# Reading an antibody interface on a UPF0033 protein

One aspartate stood out on the target, a UPF0033 domain-containing protein. It sat on a beta strand and formed hydrogen bonds with both the heavy chain (HC) and the light chain (LC) of a designed antibody Fv.

Target: MEDYEITETLDVTGQNCPMPVVKTKQAVDELDAGAVLEVLATDPGSVSDLGGWAETTDGVELLDQDADEADGRYTHYVRKTE

Starting design: VH: QVQLVQSGAEVKKPGSSVKVSCKASGGSIRRFSISWVRQAPGQGLEWMGWIGRSGGVTNYAQKFQGRVIITADESSNTAYMELNSLKSEDTAVYYCAKVKVIRNVSSDSYRLEALKIWGQGTMVTVSS VL: DIVLTQTPLSLPVSLGDQASISCRSSQSLLDSNGENFLHWYLQKPGQSPKLLIYKVSNRYSGVPDRFSGSGSGTDFTLKISRVEAEDLGVYFCSQDGHGGSSTFGAGTKLELK

Co-folded model of the target and the binder:
Amino acid sequence: MEDYEITETLDVTGQNCPMPVVKTKQAVDELDAGAVLEVLATDPGSVSDLGGWAETTDGVELLDQDADEADGRYTHYVRKTE
Amino acid sequence: QVQLVQSGAEVKKPGSSVKVSCKASGGSIRRFSISWVRQAPGQGLEWMGWIGRSGGVTNYAQKFQGRVIITADESSNTAYMELNSLKSEDTAVYYCAKVKVIRNVSSDSYRLEALKIWGQGTMVTVSS
Amino acid sequence: DIVLTQTPLSLPVSLGDQASISCRSSQSLLDSNGENFLHWYLQKPGQSPKLLIYKVSNRYSGVPDRFSGSGSGTDFTLKISRVEAEDLGVYFCSQDGHGGSSTFGAGTKLELK
Repeated sequence: MEDYEITETLDVTGQNCPMPVVKTKQAVDELDAGAVLEVLATDPGSVSDLGGWAETTDGVELLDQDADEADGRYTHYVRKTE
Repeated sequence: QVQLVQSGAEVKKPGSSVKVSCKASGGSIRRFSISWVRQAPGQGLEWMGWIGRSGGVTNYAQKFQGRVIITADESSNTAYMELNSLKSEDTAVYYCAKVKVIRNVSSDSYRLEALKIWGQGTMVTVSS
Repeated sequence: DIVLTQTPLSLPVSLGDQASISCRSSQSLLDSNGENFLHWYLQKPGQSPKLLIYKVSNRYSGVPDRFSGSGSGTDFTLKISRVEAEDLGVYFCSQDGHGGSSTFGAGTKLELK
């Protein structure tokens, strides 16, 4: 994975499907192209939800996902590409 | 590596305003947030506020509400802090610093990570 | 509002000494994620402050391992295992964003005896 600097962190811990995706989309829409958003979640469903959203949405790229299943913590890295 | 270079020292009269600039190099101001901190001579550090990247959100310390305006001009890669209605107590060195904003959805609140890279400071002297 | 109280305000040392600086918060800084947004800065004479340690115990890039931080909730400590000349200056603790405010301690001046 390429190196990138995180522009902003969005803490959606404690939020359940579909709110992590909804809030991530809103935050990405407010950022400039090239920005990287770090998204902190506790809903395991966020992995597939953000993955699917990024795959089907122009102008965004999912750079990485880190799942800590033992702690129930999920971190997503999303770039606004346009 | 990002560097922050601030405008030069200023001498102001009470009741006037000052606008301090903070120009970034080695990175785009579009990719990070700027926090402002001041230090009166011989005193500690006092946080004034920050400007974030998402939606242009600003947050000001209550002490400065109504007197401070923090902005960013992405075309010049420069952040600004304007302090109005100056008093002698506003005599201080003013610093800008690079910071990351953390938005917490559940609490509808913001937090800052530490102030990683600091400008060199701008001395503002307010005297009659 | 959160008040950070640093002790001591002045800490005279000889080079090679251990040094320990305390920062006490008027309210717990522990957030819902189990983290404390408590940071340490060093300001050398005539210079801007520089970040040493963020979120209690994480050393910032380039900070020597003789610096360490610890604590949780209301009580936090910065330790220097062997003081060197470049460590002299004023140390500030800070908390960021708790209740929408950010504050600094009054500072601890580390100086030669």

Every structure and effect described here was predicted by computer, and none was measured. Numbering is sequential along each chain, and antibody residues are marked HC or LC.

That aspartate was target Asp11. CDR-H3 ran alongside its strand, pairing backbone to backbone with target Thr9 and Asp11, while basic HC side chains met acidic target residues nearby. Each trial began from the best design so far, and only improvements were carried forward.

## Trial 1: HC V101Q

HC Val101, in CDR-H3, paired its backbone with target Thr9. After the substitution to glutamine, predicted binding was reduced.

The glutamine kept that pairing and hydrogen-bonded to target Glu8, which also gained a salt bridge with HC Arg53. However, HC Arg31 lost its hydrogen bond to target Thr7, and HC Ser54 lost those to target Glu8 and Glu30. These losses may have outweighed the gains.

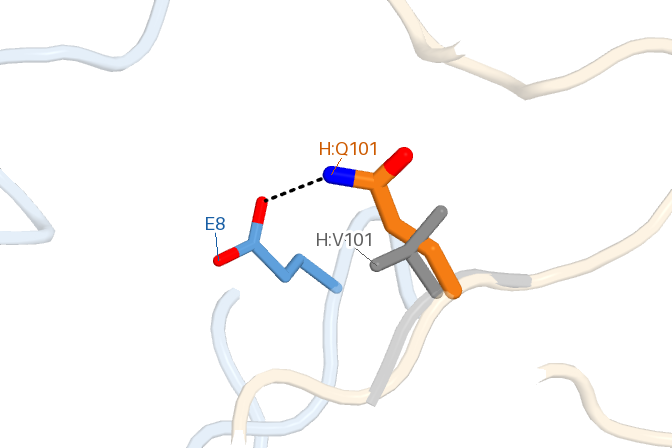
HC V101Q beside target Glu8, with the old side chain gray, the new one orange and the target blue. Here and below, any dashes link polar atoms that lie close in one sampled model; the discussion ignores those that don't recur across predictions.

## Trial 2: HC I102P

Next along the loop, HC Ile102 rested against target Thr9. Proline appeared highly detrimental to predicted binding, leaving no reliable placement for the antibody. It lacks a backbone NH and restricts the chain's shape, so it probably disturbed the strand pairing on either side.

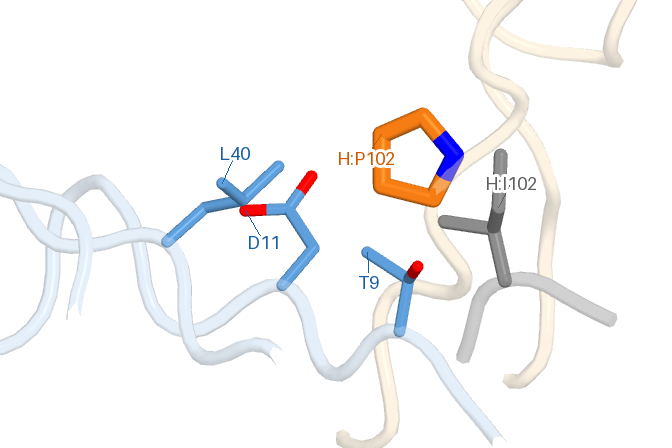
HC I102P with target Thr9, Asp11 and Leu40.

## Trial 3: HC K100E

HC Lys100, in CDR-H3, touched target Ile6, hydrogen-bonded to Thr9 and formed a salt bridge with Glu38. Honestly, the glutamate mutant looked like a big step backward in the prediction. No convincing complex emerged, plausibly because reversing the charge turned attraction to target Glu38 into repulsion.

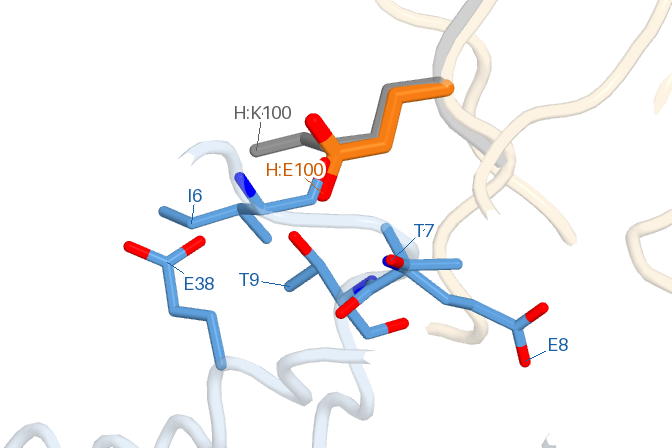
HC K100E with target Ile6, Thr9 and Glu38.

## Trial 4: LC N33F and LC Y60A

LC Asn33, in CDR-L1, hydrogen-bonded to target Asp11 and Arg73, while LC Tyr60, in CDR-L2, had no lasting target contact. Following both substitutions, the complex was predicted to be less stable.

The phenylalanine lay against target Thr13, Leu40, Arg73 and Tyr74, and the alanine made no consistent contact. New polar links appeared, but HC Arg31 and HC Ser54 lost backbone hydrogen bonds to target Thr7 and Glu8. The decline could not be pinned on either substitution.

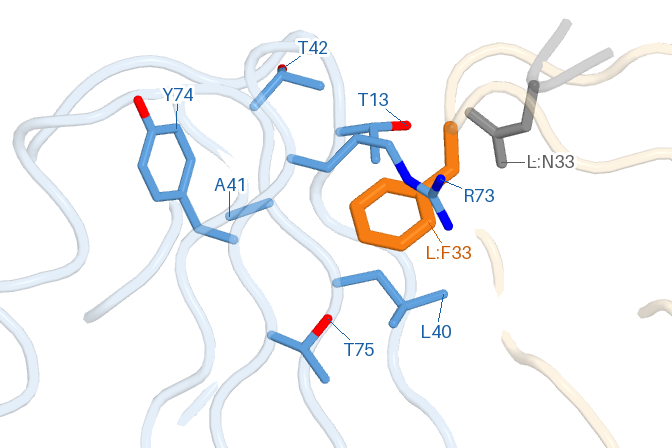
LC N33F with target Thr13, Leu40, Arg73 and Tyr74.

## Trial 5: HC V101K and HC I102T

HC Val101 and HC Ile102 both met target Thr9, through backbone pairing and packing respectively. With lysine and threonine there, predicted binding fell sharply and the antibody's position became uncertain. Two more polar side chains may have supported the paired strand less well.

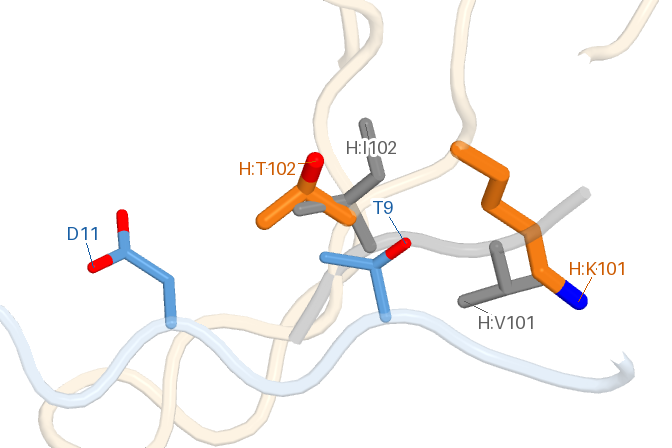
HC V101K and HC I102T with target Thr9 and Asp11.

## Trial 6: HC V105H

HC Val105, in CDR-H3, nestled among target Leu10, Val12, Gln15 and Lys23 while its backbone paired with Asp11. Histidine appeared very damaging to modelled binding, and no dependable arrangement was found. Its larger, polar ring probably fitted poorly in a partly hydrophobic niche.

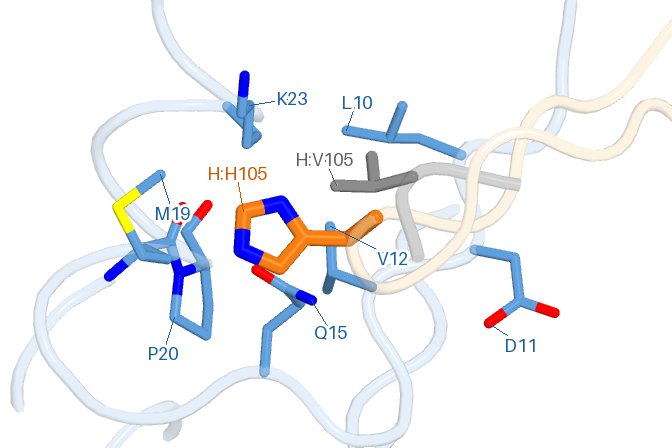
HC V105H with target Leu10, Val12, Gln15 and Lys23.

## Trial 7: HC S54A and LC N33L

HC Ser54, in CDR-H2, hydrogen-bonded to target Glu8 and Glu30, as LC Asn33 did to target Asp11 and Arg73. The double mutant looked like a major setback in the model, with no clear binding geometry. Neither new side chain can form hydrogen bonds, so either loss could have mattered.

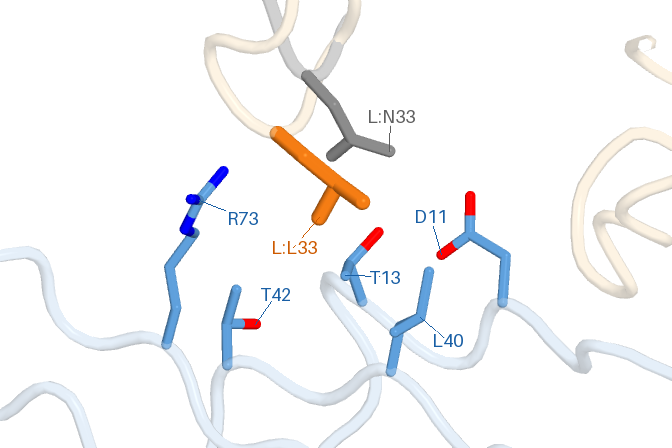
LC N33L with target Asp11, Thr13, Leu40 and Arg73.

## Trial 8: HC K100F and LC N33V

This pair replaced the HC lysine that bridged to target Glu38 and the LC asparagine that bonded to target Asp11 and Arg73. The complex was predicted to be far less stable and could not be placed reliably. Trading polar links for hydrophobic groups at both sites was a plausible cause.

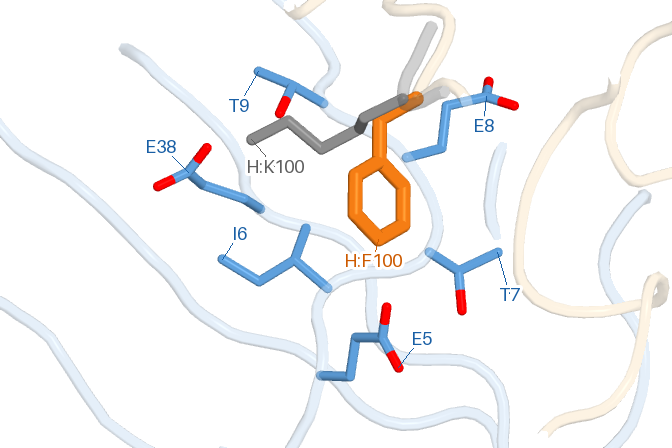
HC K100F with target Ile6, Thr9 and Glu38.

## Trial 9: HC R53L and HC S54Y

In CDR-H2, HC Arg53 leaned on target Thr7, and HC Ser54 bonded to target Glu8 and Glu30. Expected binding after these substitutions was greatly reduced, with no well-defined interface. Removing a positive charge near acidic residues may have hurt, as may crowding a tyrosine into a serine's space.

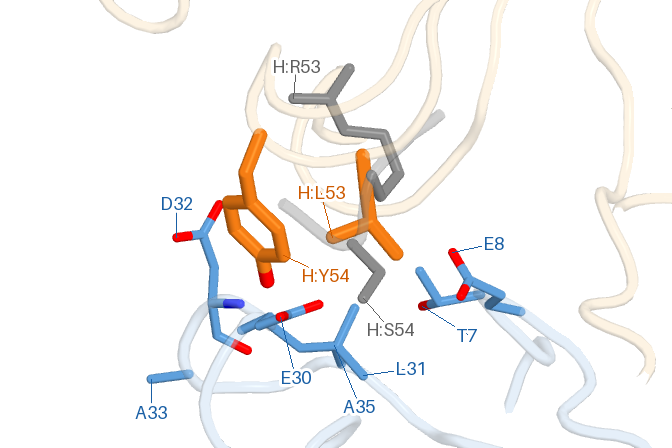
HC R53L and HC S54Y with target Thr7, Glu8 and Glu30.

## Trial 10: LC N33D

LC Asn33, the partner of target Asp11 and Arg73, became a similarly shaped aspartate. This appeared strongly detrimental to predicted binding, and no trustworthy complex resulted. Repulsion from target Asp11 probably outweighed any attraction to Arg73.

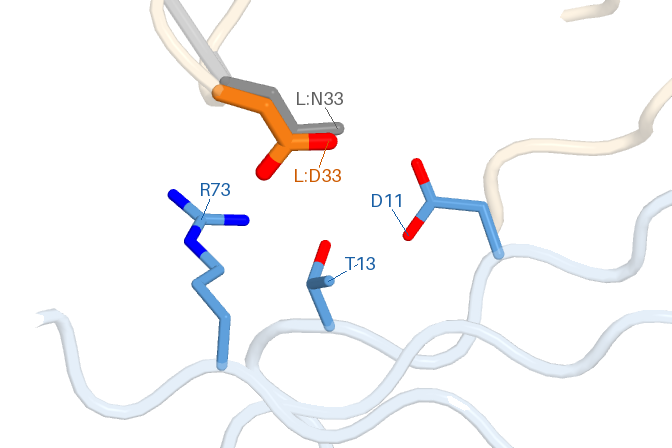
LC N33D with target Asp11, Thr13 and Arg73.

## Trial 11: HC K100F and HC R103N

HC Lys100 bridged to target Glu38. HC Arg103, also in CDR-H3, paired with the backbone of target Thr9 and Asp11, touched Leu10 and bridged to Glu30. The mutant looked like a long step backward, its predicted position unresolved. Removing both positive charges likely suited this acidic surface poorly.

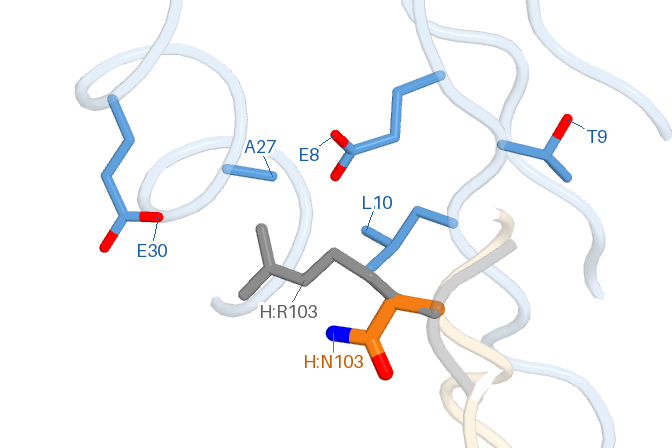
HC R103N with target Thr9, Leu10 and Glu30.

## Trial 12: HC R103K and LC N33Y

HC Arg103 reached target Leu10 and Glu30, while LC Asn33 linked target Asp11 and Arg73. Following these substitutions, the modelled complex was much less stable and lacked a credible arrangement. Lysine kept the charge but may have lacked arginine's reach, or the tyrosine may have fitted badly.

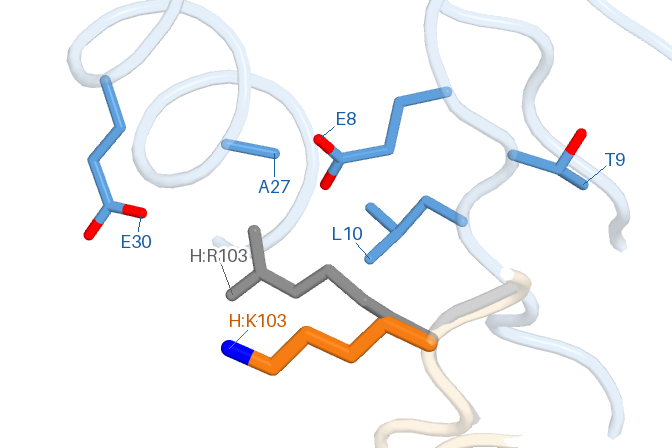
HC R103K with target Thr9, Leu10 and Glu30.

## Trial 13: HC V105Q

HC Val105, tucked against target Leu10, Val12, Gln15 and Lys23, became glutamine. Predicted binding dropped steeply, leaving the contacts uncertain. As with histidine, a larger and more polar side chain seemed ill suited to this niche.

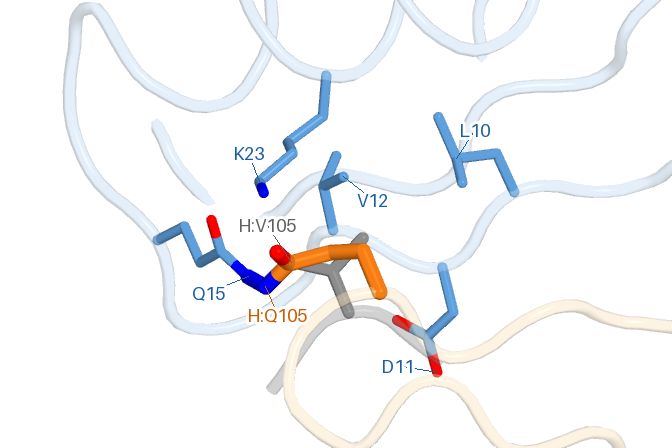
HC V105Q with target Leu10, Val12, Gln15 and Lys23.

## Trial 14: HC V101Q and LC N33F

HC Val101 paired with target Thr9, and LC Asn33 bonded to target Asp11 and Arg73. Together, these substitutions appeared beneficial to predicted binding, and the mutant became the best design so far.

The glutamine kept the backbone pairing and both touched and hydrogen-bonded to target Glu8. The phenylalanine covered target Thr13, Leu40, Arg73 and Tyr74, with a backbone hydrogen bond to Arg73. HC Arg53 exchanged its contact with target Thr7 for a salt bridge to Glu8, and LC Ser32 bonded to target Thr13, although CDR-H1 lost some contact.

Glutamine alone had hurt, as had phenylalanine alongside LC Y60A. Perhaps the two new side chains paid off only when they steadied the interface together.

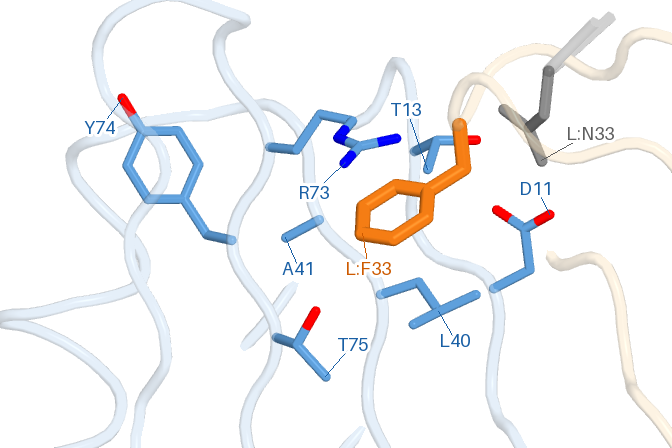
LC N33F with target Asp11, Thr13, Leu40, Arg73 and Tyr74.

## Trial 15: HC N104H and LC F33Q

HC Asn104, in CDR-H3, touched and hydrogen-bonded to target Asp11, while LC Phe33 covered the patch around target Leu40. Frankly, this mutant looked far worse in the prediction.

Histidine preserved the contacts with target Asp11, and glutamine bonded to target Thr13 and, through its backbone, Arg73. But the ring's packing vanished, as did hydrogen bonds from HC Ser106 to target Gln15 and LC Ser32 to target Thr13. Lost packing was a likely contributor, though the histidine could not be ruled out.

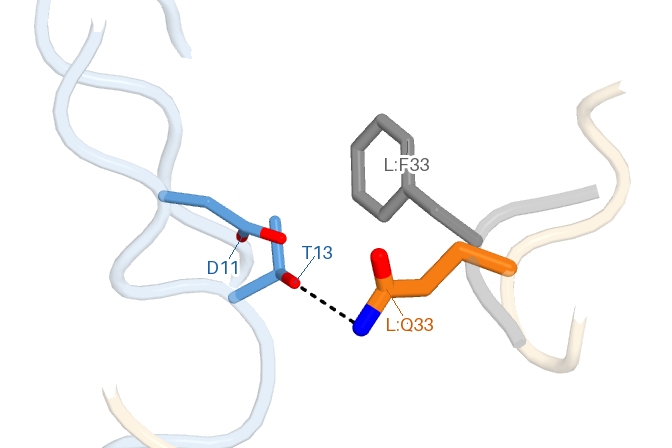
LC F33Q with target Asp11 and Thr13.

## Trial 16: LC F33D

LC Phe33, lying against target Thr13, Leu40, Arg73 and Tyr74, became aspartate. The resulting complex was predicted to be far less stable, with no settled orientation. Aspartate probably gave up the packing and, as in trial 10, put a negative charge near target Asp11.

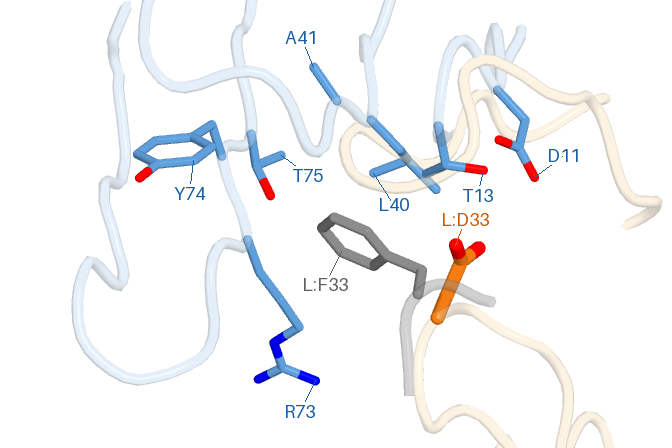
LC F33D with target Asp11, Leu40, Arg73 and Tyr74.

## Trial 17: HC R53K

HC Arg53 now formed a salt bridge with target Glu8. With lysine there, computed binding was greatly reduced and the interface became ill defined. Charge alone seemed insufficient, perhaps because the bridge needed arginine's longer reach and forked tip.

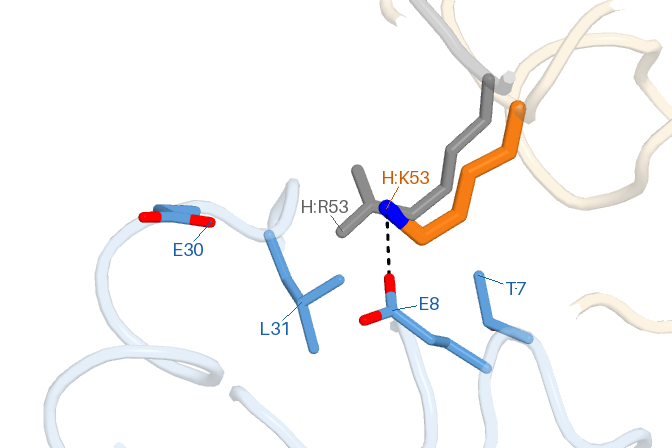
HC R53K with target Thr7, Glu8 and Glu30.

## Trial 18: HC E113D

HC Glu113, in CDR-H3, made no persistent contact with the target. Shortening it to aspartate appeared beneficial to predicted binding, and the substitution was kept.

The aspartate had no steady target partner either, and HC Val105 stopped packing against target Asp11 while keeping its backbone bond. The contacts did not explain the gain.

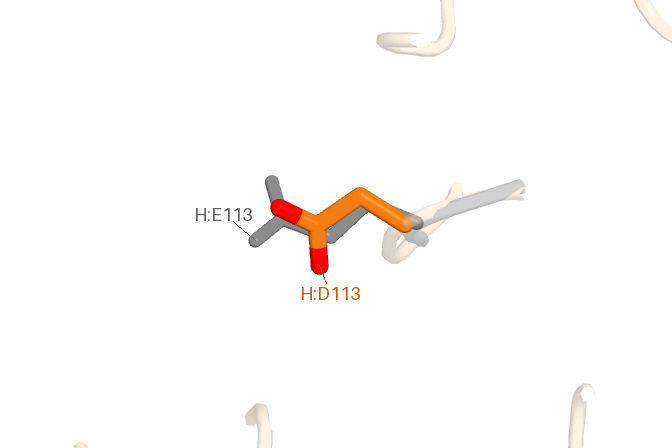
HC E113D, with no target residue close enough to be drawn.

## The design with HC V101Q, HC E113D and LC N33F

Trial 18 gave the best design overall. Its predicted binding was far better than that of the starting design, and its interface was modelled with confidence.

Final design: VH: QVQLVQSGAEVKKPGSSVKVSCKASGGSIRRFSISWVRQAPGQGLEWMGWIGRSGGVTNYAQKFQGRVIITADESSNTAYMELNSLKSEDTAVYYCAKVKQIRNVSSDSYRLDALKIWGQGTMVTVSS VL: DIVLTQTPLSLPVSLGDQASISCRSSQSLLDSFGENFLHWYLQKPGQSPKLLIYKVSNRYSGVPDRFSGSGSGTDFTLKISRVEAEDLGVYFCSQDGHGGSSTFGAGTKLELK

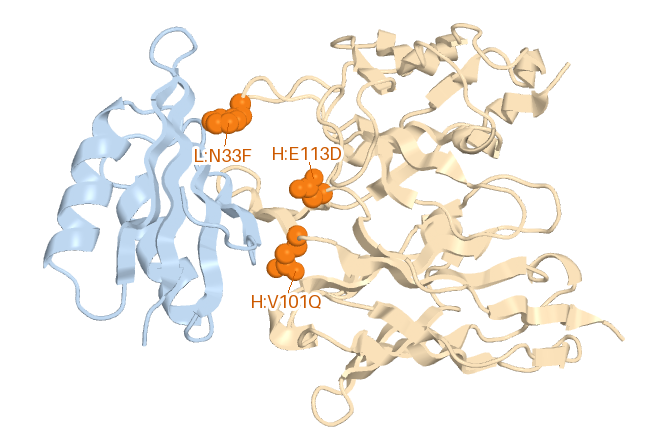
The whole final complex, with the target pale blue, the binder pale orange and the side chains of HC V101Q, HC E113D and LC N33F as orange spheres.

## What this target wants from a binder

The predictions favored a CDR-H3 that paired with target Thr9 and Asp11 through the backbones of HC positions 101, 103 and 105. Along that stretch, they preferred isoleucine at HC 102 and a compact, hydrophobic valine at HC 105. HC Asn104 and HC Ser106 added hydrogen bonds.

Around the strand, they favored positive charges facing the target's acids, particularly HC Lys100 for target Glu38 and HC Arg53 for target Glu8. HC Arg103 was also retained, though it was never changed alone. Phenylalanine at LC 33, over the patch around target Leu40, was favored in combination with glutamine at HC 101. Aspartate was preferred to glutamate at HC 113, for no visible reason.

The models argued against proline in the paired strand, larger polar residues at HC 105, negative charges at HC 100 or LC 33, and treating lysine as a stand-in for arginine at HC 53.